# Redesigning an antibody Fv against a STAS-domain protein, substitution by substitution

The target is a sulfate transporter/antisigma-factor antagonist STAS protein from Bacillota, possibly one domain of a longer chain.

Target sequence: MLNIKTERQKGKISFSLSGQFDMGTADILEDAVENEDLTGVQSIAFVLSKLEFIDSTGIGELIKYYRKFAGQGITMELINENPEIEEVLELIGVREIMAEN

Starting antibody, heavy and light variable domains, each chain numbered sequentially from 1: VH: DVQLQESGPSLVKPSQTLSLTCSVTGDSVSRKLWSWIRKFPGNRLEYMGYVYYDGRTYYNPSLKSRISITRDTSKNQYYLDLNSVTTEDTATYYCANGGLQYWGQGTLVTVSA VL: DIVLTQSPATLSVTPGNSVSLSCRASQSILFLLHWYQQKSHESPRLLIKAADTRASGIPSRFSGSGSGTDFTLSINSVETEDFGMYFCQQMASPPLTFGGGTKLEIK

Structure prediction before any mutation:
């Protein structure tokens, strides 16, 4: 199961993900993001440090949100201290996909 | 910028171990994920495996019993060992970073009696 | 393993014309597909990340599209420097796999 803790500060929103981020739980993140008013938001962070698992669907969701927020002028960050999750991000090249050209 | 350079023998005899070195500049092999890829005659590319900074490895199942990827953080290098080679292992070997954005120039290794 | 099938195997084009290269996956990979260019005696060069995002320094005449199983690399107004091999590569499931390539050559 995926759990999301949402924290909002001046111009910034943070979504902290824990548990399983996969095909069966991707809609939970979608609902959490859709419940937030992005008016005036300058940056969004996804905190992955407490994820236990992520698959290709979860990775795809992160890249989809990066593209969406970039189109809206919103900076997106992936914050992660879990080395197992970071290994998947590095293998796929997620951070390179999200790096500014 | 990250740069990678392969080095090693260009000719290896069947049944021997193919050993290659990747020298990395602009980043550290003690961080991140580092890969080996090869390209066969006929333009077929094969992802061989990687070593992660904490020593964990992944090997393509097609090579699992024959492949070893290691590193030397003091030299900022990582290595490929492929055991019991045959002529079917003749290929150009590339090292690359985890996302396959930065590649070495490649080194052709011919396996021949 | 996820099989990537590229077509055509060879594509002959007159410079100035536009082309499209196809990559089809054996199962859905969402949009987790890269495109690479490889010229003779060079290493692969990343062109397109995640189906449709140009890598740094890649000219705007290159574009990518598709999701699921069907992907396209488009080159508008092909230039002489564009001739060479093009590979797709999936990053959805280990082992990472590549397509068989499309050779782009002068007509």
């Amino acid at each position: 199961m995926l759990n999301i803790k949402t924290e909002r500060q001046k111009g910034k929103i943070s979504f902290s993900l824990s548990g399983q981020f996969d095909m069966g739980t991707a809609d939970i993140l979608e609902d959490a993001v859709e419940n937030e008013d992005l008016t005036g938001v300058q940056s969004i962070a996804f905190v992955l440090s407490k994820l236990e698992f992520i698959d290709s669907t979860g990775i795809g969701e992160l890249i989809k949100y990066y593209r969406k927020f970039a189109g809206q002028g919103i900076t997106m960050e992936l914050i992660n201290e879990n080395p197992e999750i970071e290994e998947v991000l590095e293998l796929i090249g997620v951070r390179e996909i999200m790096a500014e050209n | 910028d990250v740069q990678l350079q392969e080095s090693g023998p260009s000719l290896v005899k069947p049944s021997q171990t193919l050993s290659l070195t990747c020298s990395v500049t602009g980043d550290s092999v003690s961080r991140k994920l580092w890969s080996w890829i090869r390209k066969f005659p006929g333009n077929r590319l094969e992802y061989m495996g990687y070593v992660y900074y904490d020593g964990r490895t992944y090997y393509n199942p097609s090579l699992k019993s024959r492949i070893s990827i290691t590193r030397d953080t003091s030299k900022n290098q990582y290595y490929l060992d492929l055991n019991s080679v045959t002529t079917e292992d003749t290929a150009t070997y590339y090292c690359a970073n985890g996302g396959l954005q930065y590649w070495g120039q490649g080194t052709l290794v011919t396996v021949s009696a | 393993d996820i099989v990537l099938t590229q077509s055509p195997a060879t594509l002959s084009v007159t410079p100035g014309n536009s082309v499209s290269l196809s990559c089809r996956a054996s199962q859905s990979i969402l949009f987790l597909l890269h495109w690479y260019q490889q010229k003779s005696h060079e290493s692969p060069r990343l062109l397109i990340k995640a189906a449709d995002t140009r890598a740094s320094g890649i000219p705007s005449r290159f574009s990518g599209s598709g999701s699921g199983t069907d992907f396209t690399l488009s080159i508008n107004s092909v230039e002489t420097e564009d001739f060479g091999m093009y590979f797709c590569q999936q990053m959805a499931s280990p082992p990472l796999t590549f397509g068989g390539g499309t050779k782009l050559e002068i007509k």

Every structure and every binding outcome described here was computed by a model that scores interfaces; nothing was measured in a laboratory.

## Heavy Y52R with light A50L, R54L and L96P

The first round made four substitutions at once: Y52R in CDR-H2 of the heavy chain, and A50L, R54L and L96P in the light chain, the first two in CDR-L2 and the last in CDR-L3. Together they were expected to hurt binding. In the starting design, heavy Y52 used its side chain to hydrogen-bond the backbone of target P83 and E87, and it also lay against E87. Light A50 hydrogen-bonded target R67 through its own backbone and touched I97, light L96 rested on L91, and light R54 only grazed N101. The model offered no reliable placement for the new side chains, so the contacts could not say which of the four did the damage. The starting design remained the working design.

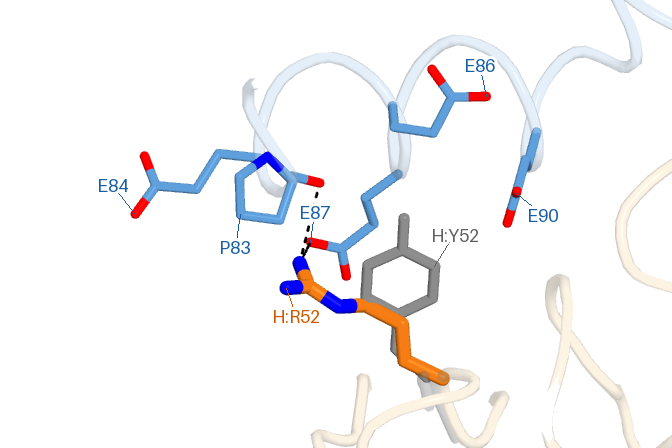
Close-up of heavy Y52R with target residues P83, E84, E86, E87 and E90; the old side chain is gray, the new one orange and the target's residues blue. The close-ups each come from a single predicted structure, whose polar contacts are dashed; the text counts only contacts that most of the models share.

## Heavy Y52F

The next round returned to heavy position 52 with a single substitution, Y52F, which removes only the tyrosine's hydroxyl. On its own, this was expected to help. The hydrogen bonds to the backbone of P83 and E87 disappeared, but the phenylalanine ring now lay against target P83, E86, E87 and E90, where the tyrosine had touched E87 alone. Elsewhere, heavy N97 gained a hydrogen bond to E96, while light F31, H34 and A50 each lost a contact. A plausible reading is that the wider contact of a purely nonpolar ring outweighed the lost hydrogen bonds. F52 was carried forward into the working design.

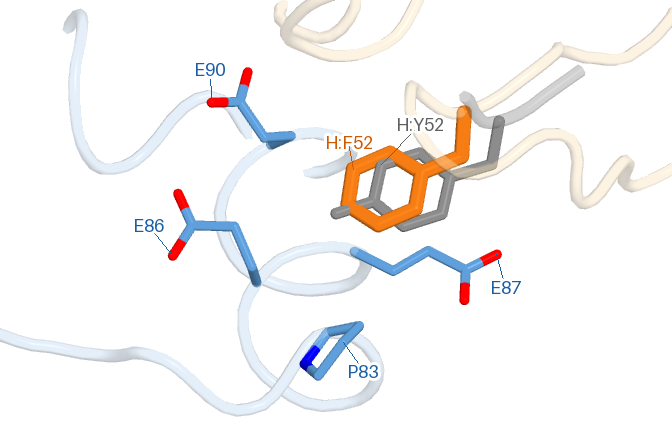
Close-up of heavy Y52F with target residues P83, E86, E87 and E90.

## Heavy F52Y with heavy G99A

Here the tyrosine was restored at heavy 52, and G99A was added in CDR-H3. The pair was expected to hurt badly. Heavy G99 had been joined to target E90 by a hydrogen bond between the two backbones, and F52 had its broad contact with P83 and the nearby glutamates. Neither new residue was placed with any certainty. Since F52Y merely undid the previous round, and the fall was larger than that round's gain, G99A probably shared the blame, though it was never tried alone. The working design kept F52 and G99.

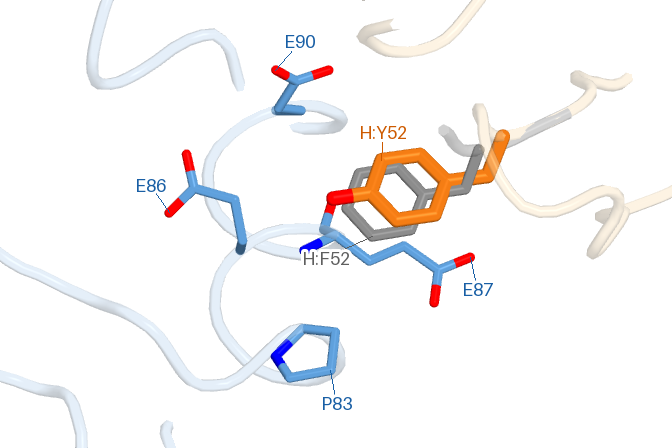
Close-up of heavy F52Y with target residues P83, E86, E87 and E90.

## Heavy Y102V with light H34P

This round paired Y102V, in CDR-H3, with H34P, in CDR-L1 of the light chain. The predicted effect was close to nil. Heavy Y102 had no lasting contact with the target, and neither did the valine. Light H34 had only brushed I97, and the proline lost even that. The hydrogen bond from heavy N97 to E96 also went missing, without a visible penalty. With so little contact at either position, a flat result is unsurprising, and the working design stayed as it was.

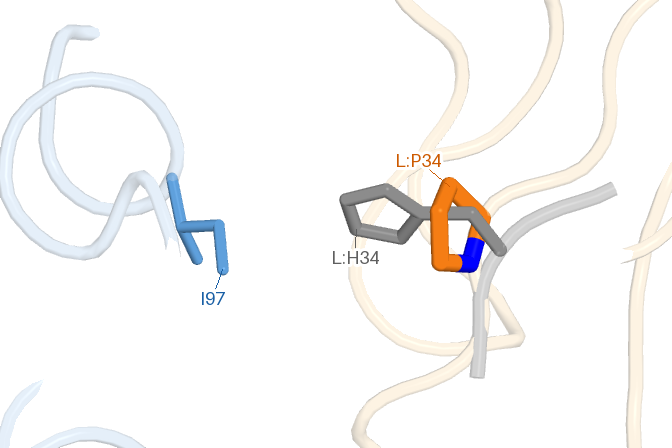
Close-up of light H34P with target residue I97.

## Heavy R56G with light L32T

The substitutions were R56G in CDR-H2 and L32T in CDR-L1, and they were expected to hurt severely. Heavy R56 had formed salt bridges with target E84 and E87, and its side chain had also hydrogen-bonded the backbone of P83. Light L32 had rested on target S56. The model could not settle on a position for either replacement. Glycine has no side chain to carry a charge, so losing the salt bridges is a likely part of the cost, but the round did not separate R56G from L32T. Both original residues stayed.

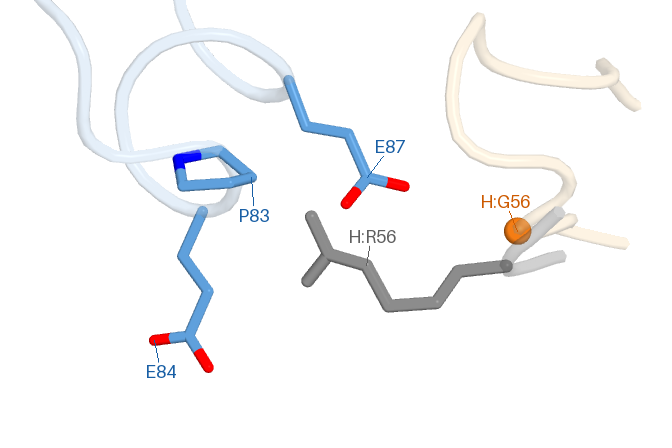
Close-up of heavy R56G with target residues P83, E84 and E87.

## Light T53S

One substitution was made, T53S in CDR-L2, and it was expected to leave binding essentially unchanged. Threonine had hydrogen-bonded target R67, and serine did the same. Serine keeps the hydroxyl and drops only a methyl group, which probably explains the tie. The working design kept T53.

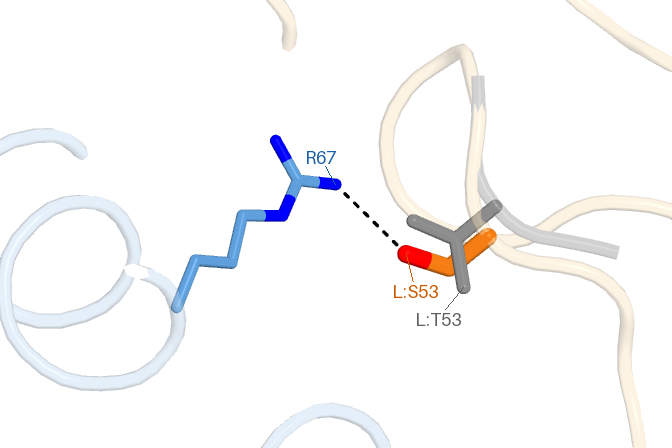
Close-up of light T53S with target residue R67.

## Light D52E with light P94L

Two light-chain substitutions came next: D52E in CDR-L2 and P94L in CDR-L3. The pair was expected to help. Light D52 had already formed a salt bridge with target R67; the glutamate kept it and also lay against the arginine. At position 94, proline had just reached L91, whereas leucine made a firm contact with it. The longer acid and the larger nonpolar side chain each suited their neighbor, though which one mattered more was not tested. E52 and L94 joined the working design.

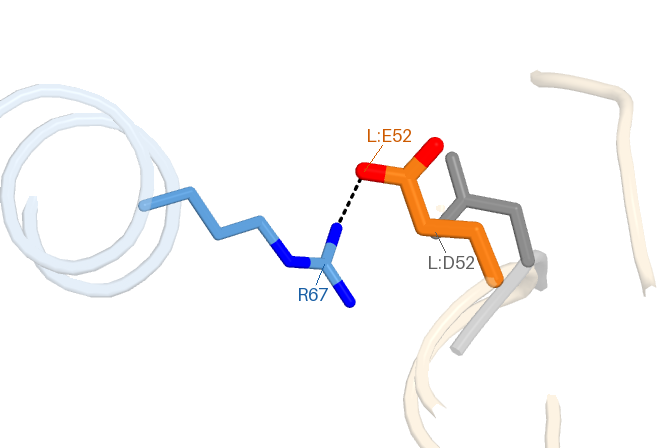
Close-up of light D52E with target residue R67.

## Heavy F52V

Heavy position 52 was visited again, this time with F52V alone. The change was expected to hurt. Phenylalanine had touched P83, E86, E87 and E90; valine touched only E87. Heavy L33 gained a backbone hydrogen bond to E90 and heavy Y53 reached P83, but heavy R56 lost its hydrogen bond to the backbone of P83. Valine is probably too small to cover the same patch, and the new contacts nearby did not make up for it. The working design retained F52.

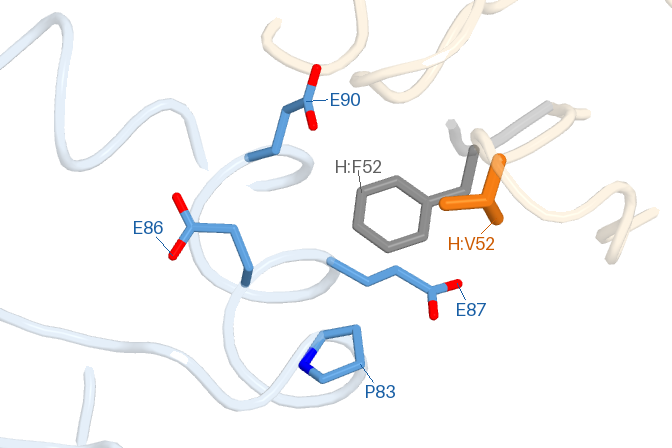
Close-up of heavy F52V with target residues P83, E86, E87 and E90.

## Heavy R56K and G99R with light L30H and A92W

Four substitutions were combined: R56K in CDR-H2, G99R in CDR-H3, L30H in CDR-L1 and A92W in CDR-L3. Together they were expected to hurt badly. Heavy R56 had been paired with E87, and heavy G99 had its backbone-to-backbone hydrogen bond with E90. Light L30 and A92 had only marginal contact, both near target S56. No replacement was placed with confidence, so the cause stayed open. Still, R56K preserved the positive charge and G99R added one beside acidic residues, so charge alone clearly did not rescue the set. None of the four was kept.

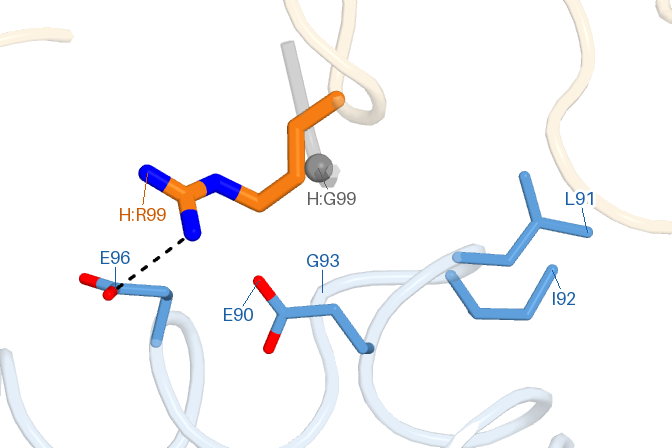
Close-up of heavy G99R with target residues E90, L91, I92, G93 and E96.

## Light I29V with light F31I

Both substitutions fell in CDR-L1: I29V and F31I. The pair was expected to help. Light position 29 had no lasting contact before or after. Light F31 had lain against target G60 and I63, and the isoleucine kept only I63, while light A50 gained a contact with that same residue. Heavy R56 lost its hydrogen bond to the backbone of P83. By count the interface hardly grew, so the contacts do not really explain the improvement. V29 and I31 entered the working design.

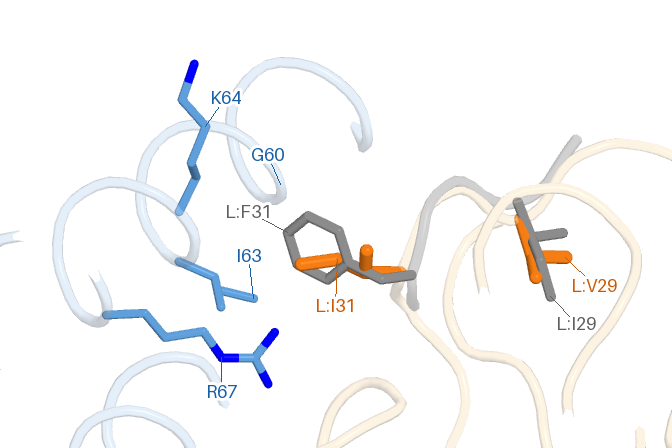
Close-up of light F31I and light I29V with target residues G60, I63, K64 and R67.

## Light T53S with light M91A

T53S came back, now joined by M91A in CDR-L3. The outcome was expected to be about even. Serine again hydrogen-bonded R67, and alanine still touched target I92, as methionine had. Around them, light H34 gained a hydrogen bond to the backbone of I92, heavy L33 gained one from its own backbone to E90, and heavy Y53 reached P83, while heavy F52 let go of E90. Both substituted positions kept their main partner, which fits a level result. The working design did not change.

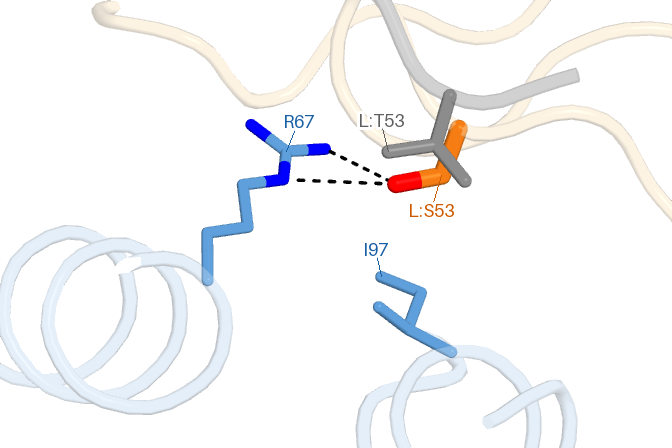
Close-up of light T53S with target residues R67 and I97.

## Heavy L33R with light S56G

This round joined L33R in CDR-H1 to S56G in CDR-L2. It was expected to hurt severely. Heavy L33 had rested on target E90 and L91, and the light chain's S56 had touched target N101. Neither variant residue had a dependable placement. An arginine might have been drawn to E90, but it would also have put a charge beside the nonpolar L91, a likely drawback. The share due to S56G is unknown. L33 and S56 stayed.

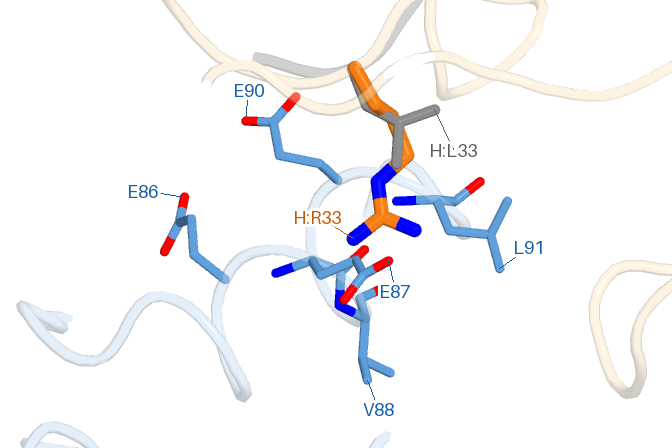
Close-up of heavy L33R, laid onto the earlier design's pose, with target residues E86, E87, V88, E90 and L91.

## Light M91W with light L96F

Two larger aromatic residues went into CDR-L3: M91W and L96F. The pair was expected to hurt badly. Yet tryptophan touched both I92 and I97, where methionine had touched only I92, and phenylalanine held on to L91. Heavy R56 even regained its hydrogen bond to the backbone of P83. The one recorded loss was the backbone hydrogen bond between heavy G99 and E90, and it is doubtful that this accounts for so steep a fall. The working design kept M91 and L96.

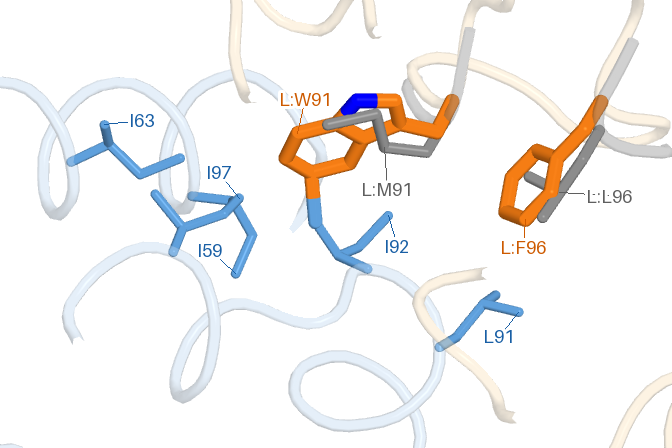
Close-up of light M91W and light L96F with target residues I59, I63, L91, I92 and I97.

## Light A50W

A single substitution, A50W in CDR-L2, was expected to hurt. Tryptophan kept alanine's contacts with I63 and I97, added V94, and preserved the backbone hydrogen bond to R67. Light K49, next door, lost its own backbone hydrogen bond to R67. Bulk at this position may have disturbed its neighbor, so more contact did not mean a better prediction. A50 remained.

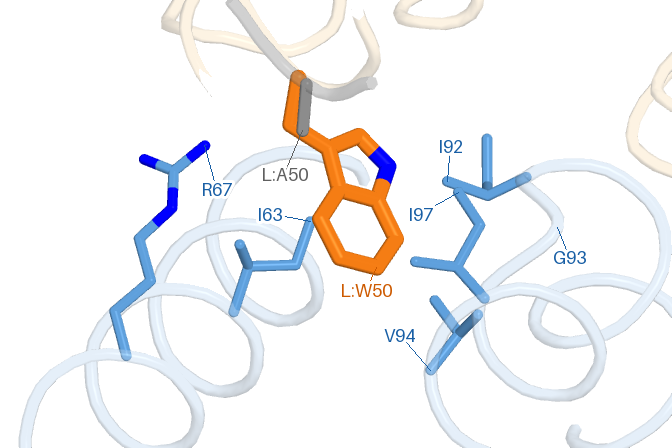
Close-up of light A50W with target residues I63, R67, I92, G93, V94 and I97.

## Heavy Q101S with light L30G, T53S and M91A

Q101S in CDR-H3 was combined with three light-chain substitutions: L30G in CDR-L1, T53S in CDR-L2 and M91A in CDR-L3. The set was expected to help. Heavy Q101 had lain against E96, and serine hydrogen-bonded it instead. Light L30 had touched target S56 and T57, contacts that glycine gave up. S53 and A91 kept their partners, R67 and I92. Heavy N97 also gained a hydrogen bond to E96, although heavy R56 lost its salt bridge with E84. Because T53S and M91A had come out even as a pair on this same working design, the gain probably depended on Q101S, L30G or both. All four were carried forward.

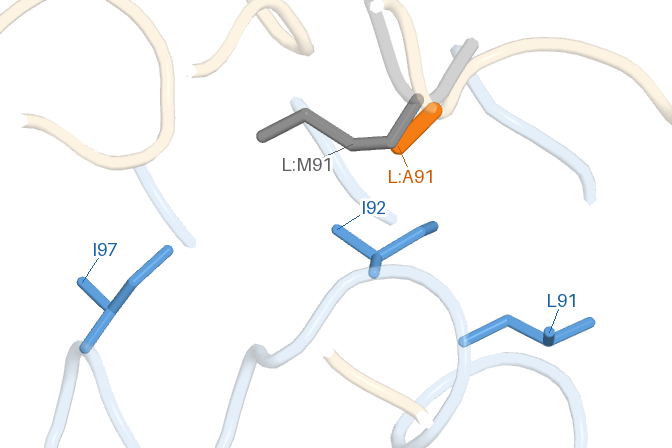
Close-up of light M91A with target residues L91, I92 and I97.

## Heavy S30A with heavy K32G

This round changed CDR-H1 twice, with S30A and K32G, and was expected to make no real difference. Heavy position 30 had no lasting contact either way. Heavy K32 had rested on E90, and glycine scarcely reached it. Heavy F52 regained E90, while L33 lost its backbone hydrogen bond there and Y53 lost P83. These shifts may have offset one another. The working design kept S30 and K32.

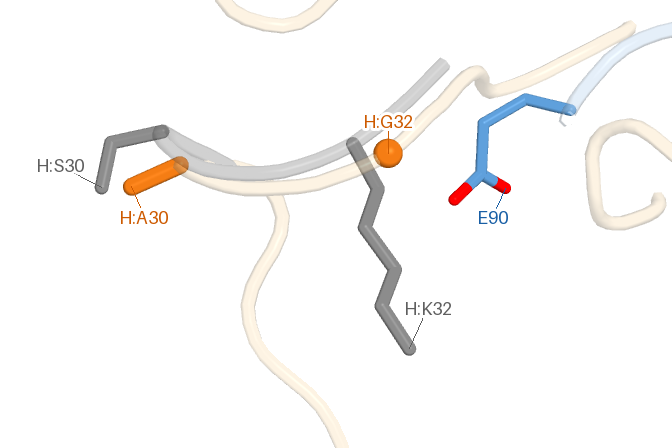
Close-up of heavy K32G and heavy S30A with target residue E90.

## The best design and what this target wants

The best design overall was the one carrying heavy Q101S with light L30G, T53S and M91A on top of the earlier gains, and it was predicted to bind far better than the start.

Final antibody, heavy and light variable domains: VH: DVQLQESGPSLVKPSQTLSLTCSVTGDSVSRKLWSWIRKFPGNRLEYMGYVFYDGRTYYNPSLKSRISITRDTSKNQYYLDLNSVTTEDTATYYCANGGLSYWGQGTLVTVSA VL: DIVLTQSPATLSVTPGNSVSLSCRASQSVGILLHWYQQKSHESPRLLIKAAESRASGIPSRFSGSGSGTDFTLSINSVETEDFGMYFCQQAASLPLTFGGGTKLEIK

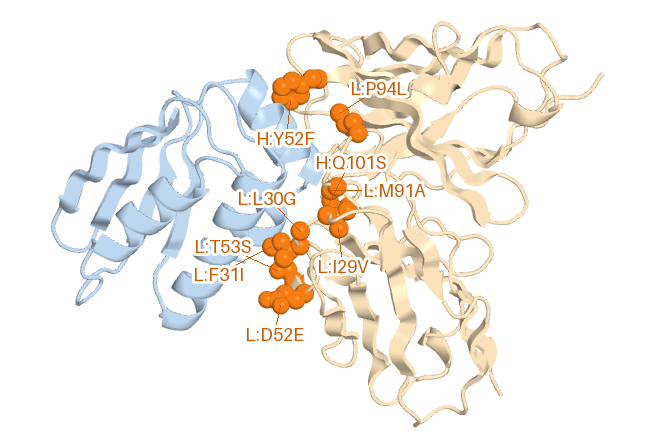
The whole final complex, with the target pale blue, the binder pale orange, and the side chains that differ from the start shown as orange spheres.

On the heavy-chain side, this target presents glutamates: E84, E86, E87, E90 and E96. The predictions favor arginine at heavy 56, where both glycine and lysine appeared only in sets that fell badly. They favor phenylalanine at heavy 52, since valine alone did worse and tyrosine was the weaker starting point. Glycine at heavy 99 and leucine at heavy 33 look worth keeping, though their replacements were never tested alone. Positive charge is no cure-all: losing K32 along with S30 cost nothing.

The light chain meets R67 and a nonpolar patch that includes I63, L91, I92 and I97. The predictions favor an acid at light 52, a small hydroxyl residue at 53, where serine and threonine were interchangeable, and modest nonpolar residues at 31, 32, 94 and 96. Small alanine suits light 50, where tryptophan hurt on its own, and it is tolerated at 91. Large aromatics in this part of the light chain are best avoided, even when they seem to add contacts.